The target was a bacterial DUF2750 domain-containing protein.

Target sequence: MKARHNLNALEDRVRPIADLCLQCFDEEMSTAAAQAERFFSEVIAHGSVWSIQDGEGFPTSTNLDGETAMPFWSLESRAQKVIDNVIAYNSFRTRRIELSEFLDRWLSGLKRDGLAVGINWSGKRAIGYDMTPENVRTRIEISR

Starting minibinder: MSPYERFARRAARTITALAREDPEAAELLFRILLPQVSRRAGLETARRIMELTEEEHARRGVPMAGDYEEDFEELFASQ

All structures and binding changes here were predicted by computation, not measured.

The first edit was L18M, in the binder's first helix, where leucine rested against the target's Ile17. The edited binder was predicted to bind about as readily as before. Methionine kept that contact, so a flexible hydrophobic side chain seemed to add nothing, and the parent sequence stayed unchanged.

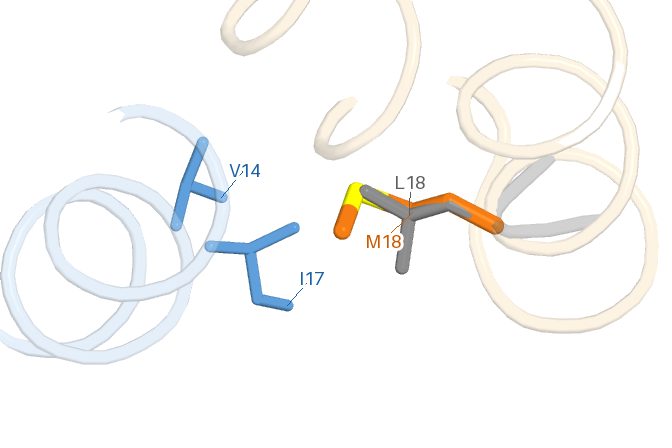
L18M beside target Val14 and Ile17, with the old side chain gray, the new one orange and target residues blue. Dashes in these pictures mark polar contacts in a single prediction; the text follows the consensus of the predictions, so the two can differ.

L29R replaced a second-helix leucine that lay against the target's Val14, Ile17 and Ala18. This design fell far below the parent sequence in predicted binding and was dropped. It could not be placed reliably on the target, probably because burying a charge against three nonpolar side chains is costly.

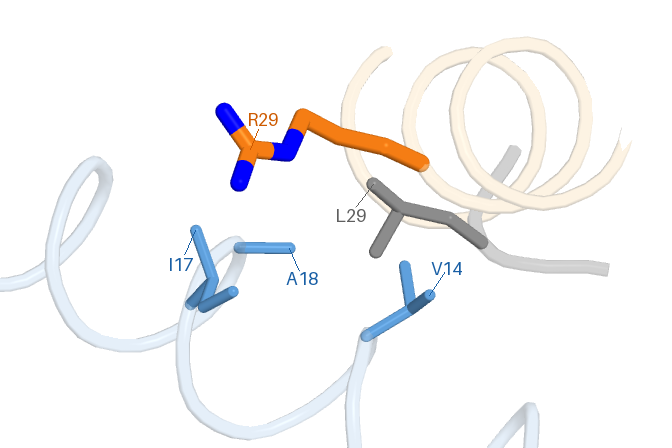
L29R with target Val14, Ile17 and Ala18.

E5F changed a first-helix glutamate that had no consistent target contact. The computed effect on complex formation was negligible. Phenylalanine reached the target's Asp65, but a nonpolar ring presumably gained little beside a carboxylate, and the edit was not kept.

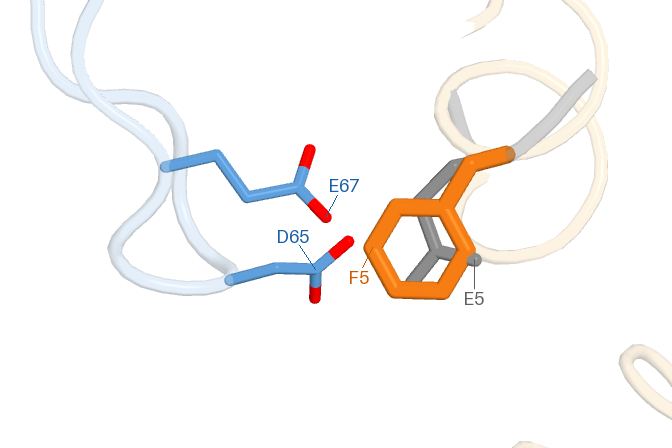
E5F with target Asp65 and Glu67.

Next came P3E+F7M+L28T+I32V. The binder's Pro3 had touched target Met29 and Tyr129, and its Phe7 target Cys21 and Phe25. Its Leu28 had covered target Leu10, Glu11 and Val14, while its Ile32 only grazed the target. With these edits, predicted binding diminished, and they were discarded. No dependable pose emerged. Reduced hydrophobic packing was a plausible cause, though no single edit could be blamed.

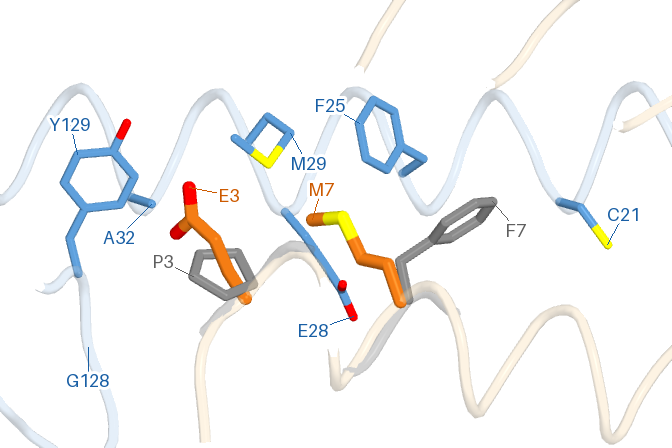
P3E and F7M with target Cys21, Phe25, Met29 and Tyr129.

L18Y+D22L+L28H+Q36H altered the binder's contacts with target Ile17, Arg13, the patch around Leu10, and Leu22, respectively. The resulting binder underperformed the parent sequence in the prediction and was set aside. Its placement was uncertain. Losing binder Asp22's salt bridge to target Arg13, or putting polar histidine on a largely nonpolar patch, may have contributed.

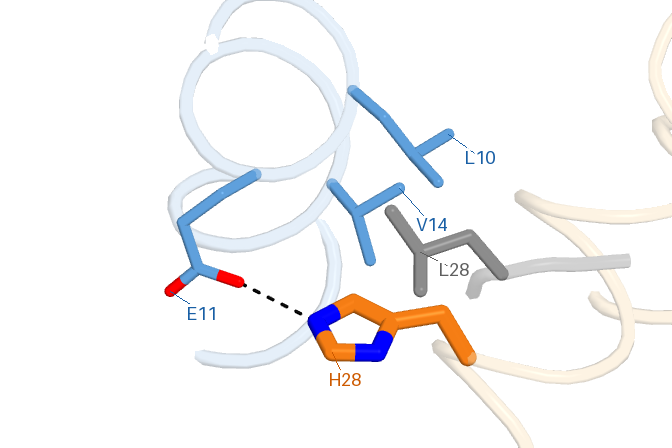
L28H with target Leu10, Glu11 and Val14.

In R6H+E24D+L33W, the binder's Arg6 had paired with target Glu28, its Glu24 had touched target Leu10, and its Leu33 had sat on target Cys21 and Leu22. The binder was now expected to bind less readily, so the parent sequence stood. Without a trustworthy pose, crowding by the bulky tryptophan was only one possible explanation.

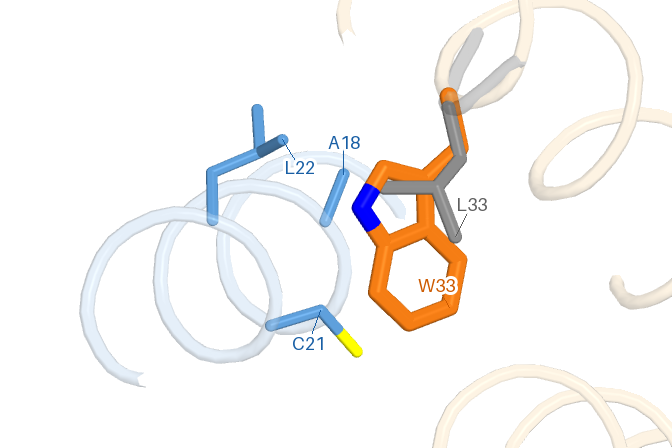
L33W with target Ala18, Cys21 and Leu22.

Y4F+R6L+R48K changed binder Tyr4, which lay on target Phe25 and Met29, Arg6 with its salt bridge to target Glu28, and third-helix Arg48, which had no stable contact. This design outperformed the parent sequence in predicted binding and replaced it. The binder's Phe4 kept the tyrosine's partners, its Leu6 met target Ile127, and its Lys48 touched target Leu64 and formed a salt bridge with Asp65. The binder's Met1 and Pro3 also reached target Ile127, and Met1 made a backbone hydrogen bond to target Gly128. Engaging these target loops probably helped, although the three edits could not be separated.

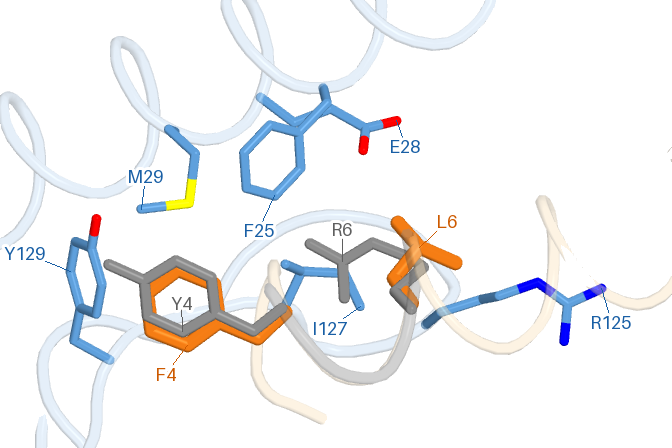
Y4F and R6L with target Phe25, Glu28, Met29 and Ile127.

F7L+L28F+L29F changed the binder's ring on target Cys21 and Phe25 and its two leucines around target Val14. The computed consequence was a large loss of binding, and the design was rejected. No pose was convincing. All three replacements were hydrophobic, which suggested that shape mattered as well as oiliness.

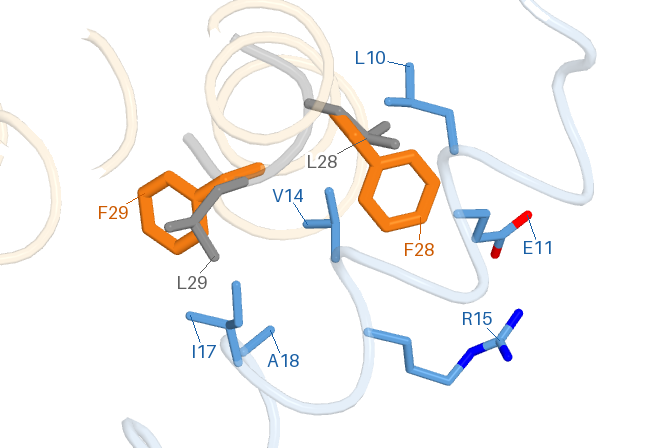
L28F and L29F with target Leu10, Val14, Ile17 and Ala18.

E5W+R10A+A25I followed. By now the binder's Glu5 touched target Asn63 and Leu64, hydrogen bonding to the latter's backbone. Its Arg10 paired with target Glu28, and its Ala25 brushed target Leu10, Arg13 and Val14. In the presence of these edits, modelled binding weakened, and none was kept. The pose was unresolved, but lost polar interactions or crowding at binder position 25 could have been responsible.

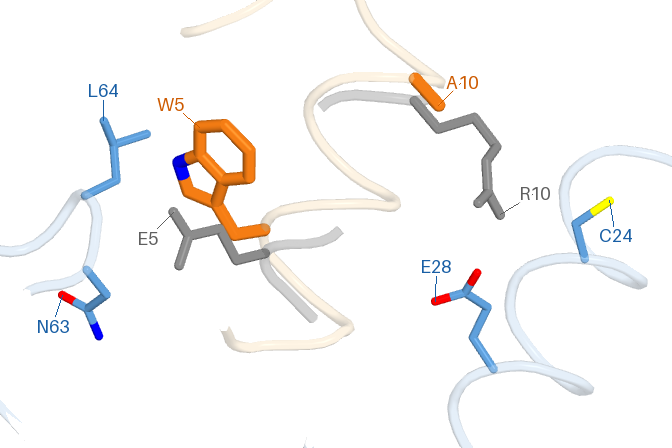
E5W and R10A with target Cys24, Glu28, Asn63 and Leu64.

L6Y changed only the binder leucine resting on target Ile127. The binder bearing it was predicted to outperform the parent sequence and took its place. Tyrosine retained that contact and added target Glu28 and Arg125, while binder Met1 left target Ile127 and binder Ile32 settled on target Ala18. A broad ring with a polar tip probably suited this mix of nonpolar and charged neighbors.

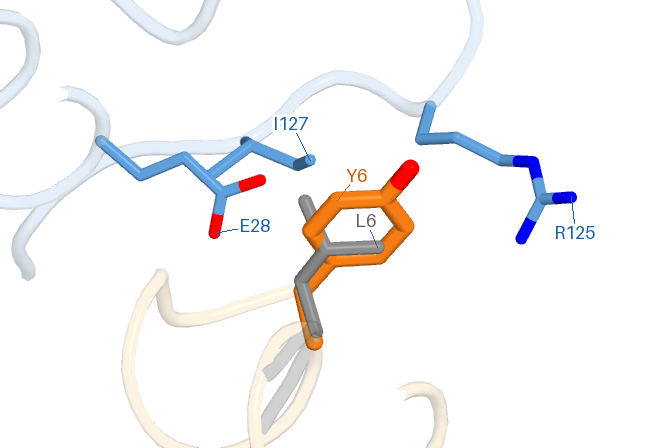
L6Y with target Glu28, Arg125 and Ile127.

E24V replaced a second-helix glutamate that now only skimmed the target's Leu10. Predicted binding stayed about the same, and the edit was left behind. Valine made equally marginal contact, suggesting that this position was too peripheral for extra hydrophobicity to pay.

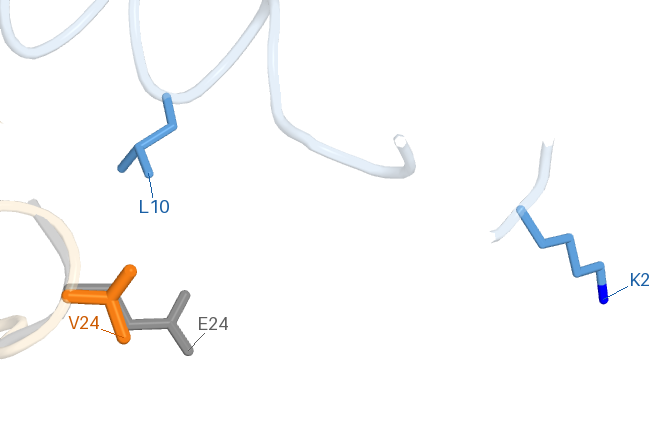
E24V with target Lys2 and Leu10.

In S2N+P3L+R10Y+L28M, the binder's Ser2 and Arg10 had been making only glancing contacts. Its Pro3 had touched target Met29, Ala32 and the loop from Ile127 to Tyr129, and its Leu28 target Leu10, Glu11 and Val14. This design far surpassed the parent sequence in predicted binding and succeeded it. The binder's Asn2 hydrogen bonded to target Asp130, its Tyr10 lay on target Cys21, and its Met28 kept the leucine's partners. Its Leu3 packed against target Glu28, Met29, Gly128 and Tyr129, with a backbone hydrogen bond to Gly128. Leucine has the backbone NH that proline lacks, which may have helped secure the loop, but the credit belonged to the set.

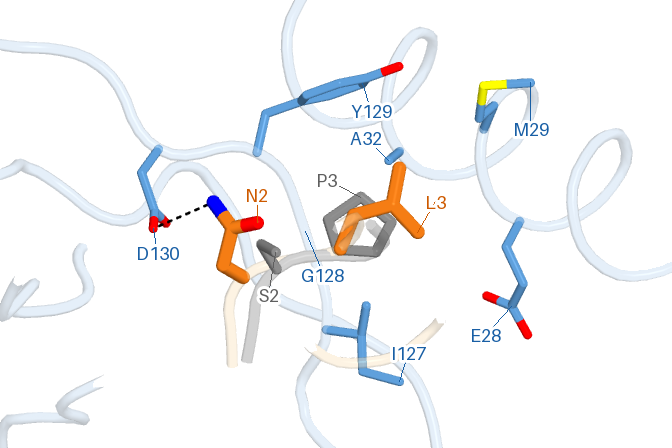
P3L and S2N with target Met29, Gly128, Tyr129 and Asp130.

A41M lengthened a second-helix residue that touched the target's Phe25. It made no appreciable difference to computed complex formation and was not adopted. Methionine also reached target Met29, but contacts shifted elsewhere, with binder Phe4 leaving target Phe25, so gains and losses may have cancelled.

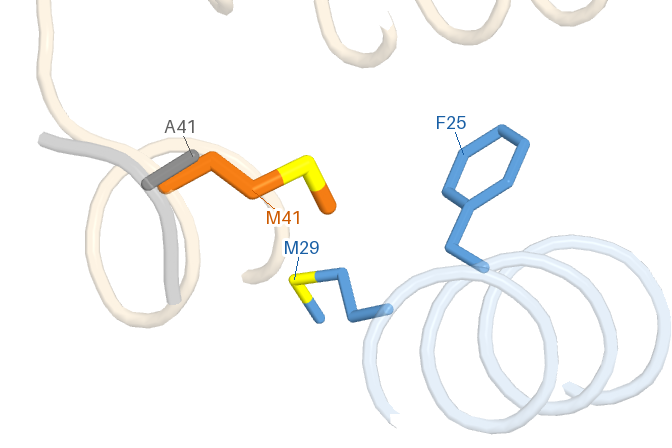
A41M with target Phe25 and Met29.

L3W enlarged the binder leucine lodged among target Glu28, Met29, Gly128 and Tyr129. With this edit, predicted binding fell steeply, and leucine was retained. Tryptophan preserved the backbone hydrogen bond and reached target Phe25 and Ile127. However, the binder's Asn2, Phe4 and Arg40 lost their packing on target Asp130, Phe25 and Met29, respectively. The large ring probably displaced its neighbors.

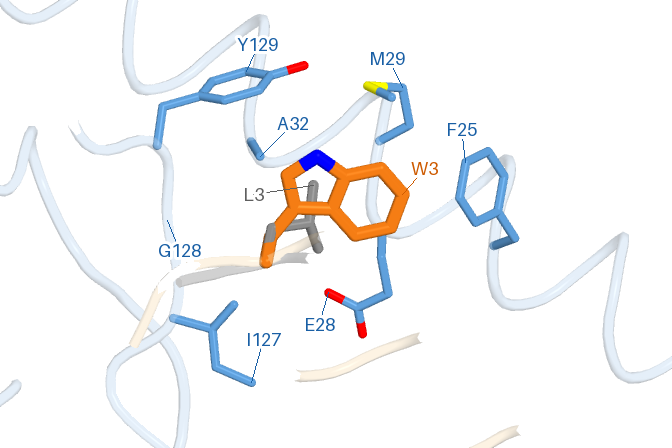
L3W with target Phe25, Met29, Gly128 and Tyr129.

T14V+L18Y+M28L changed the binder residues facing target Cys21, Ile17 and the Val14 patch, respectively. This binder was predicted to perform like the parent sequence, which remained in place. Each new residue kept its predecessor's partners. Tyrosine thus seemed tolerable at binder position 18, making it a less likely culprit in the earlier design that contained it.

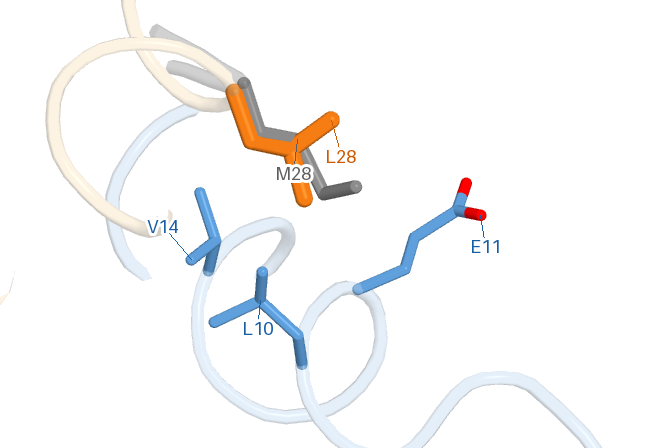
M28L, one of the three edits, with target Leu10, Glu11 and Val14.

M28L was then tried alone, where the binder's methionine covered target Leu10, Glu11 and Val14. The binder was expected to bind much as before, and methionine stayed. Leucine made the same contacts, implying that the earlier large gain came mainly from the edits at binder positions 2, 3 and 10.

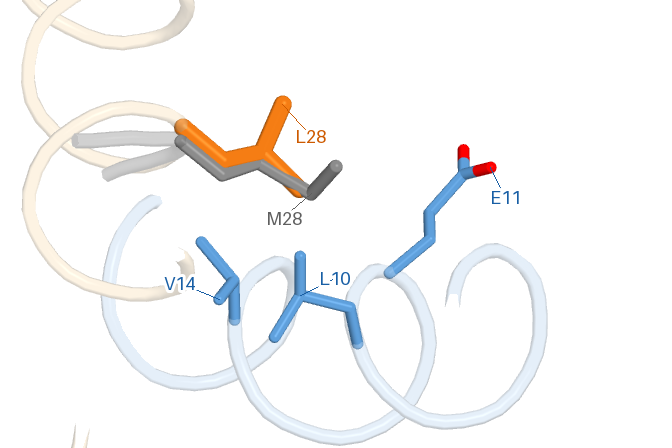
M28L alone with target Leu10, Glu11 and Val14.

L3M+T14W+M28T+L33M altered binder Leu3 beside target Gly128, Thr14 on target Cys21, Met28 on the target's Val14 patch, and Leu33 on target Ala18 and Leu22. The design trailed the parent sequence badly in predicted binding and was discarded. The binder's Met3 and Thr28 kept their partners, and its Met33 lost target Ala18. Its Trp14 added target Ile17, while its Leu18 and Phe7 lost target Ile17 and Cys21, respectively. Crowding by tryptophan or thinner coverage by threonine might have been responsible, but neither was isolated.

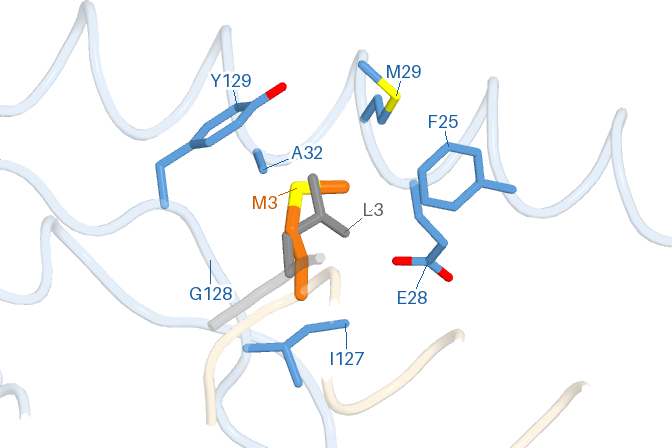
L3M with target Glu28, Met29, Gly128 and Tyr129.

The best design overall carried S2N+P3L+Y4F+R6Y+R10Y+L28M+R48K relative to the start. It had a confidently modelled interface and far better predicted binding.

Final sequence: MNLFEYFARYAARTITALAREDPEAAEMLFRILLPQVSRRAGLETARKIMELTEEEHARRGVPMAGDYEEDFEELFASQ

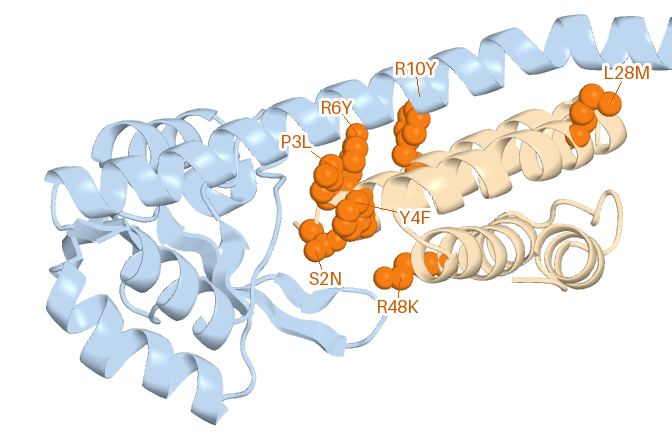
The final complex, with the target pale blue, the binder pale orange and side chains that differ from the start as orange spheres.

The predictions favored a binder that covered the target's helical face from Leu10 to Met29 with well-fitted hydrophobic side chains. That meant leucine or methionine at binder position 28, leucines at 29 and 33, and aromatic rings at 4, 7 and 10 around target Cys21 and Phe25. They also favored holding the target's loop from Arg125 to Asp130, with binder Asn2 and Leu3 making hydrogen bonds and Tyr6 lying on target Arg125 and Ile127. Salt bridges from the binder's Asp22, Arg40 and Lys48 to the target's Arg13, Asp26 and Asp65 completed the modelled interface, though none was tested alone.

The clearest things to avoid were arginine at binder position 29 and tryptophan at 3. Combinations that put polar residues at binder position 28, or new rings at 14, 29 or 33, also fared poorly, while extra hydrophobicity at 5, 24 or 41 brought no predicted benefit.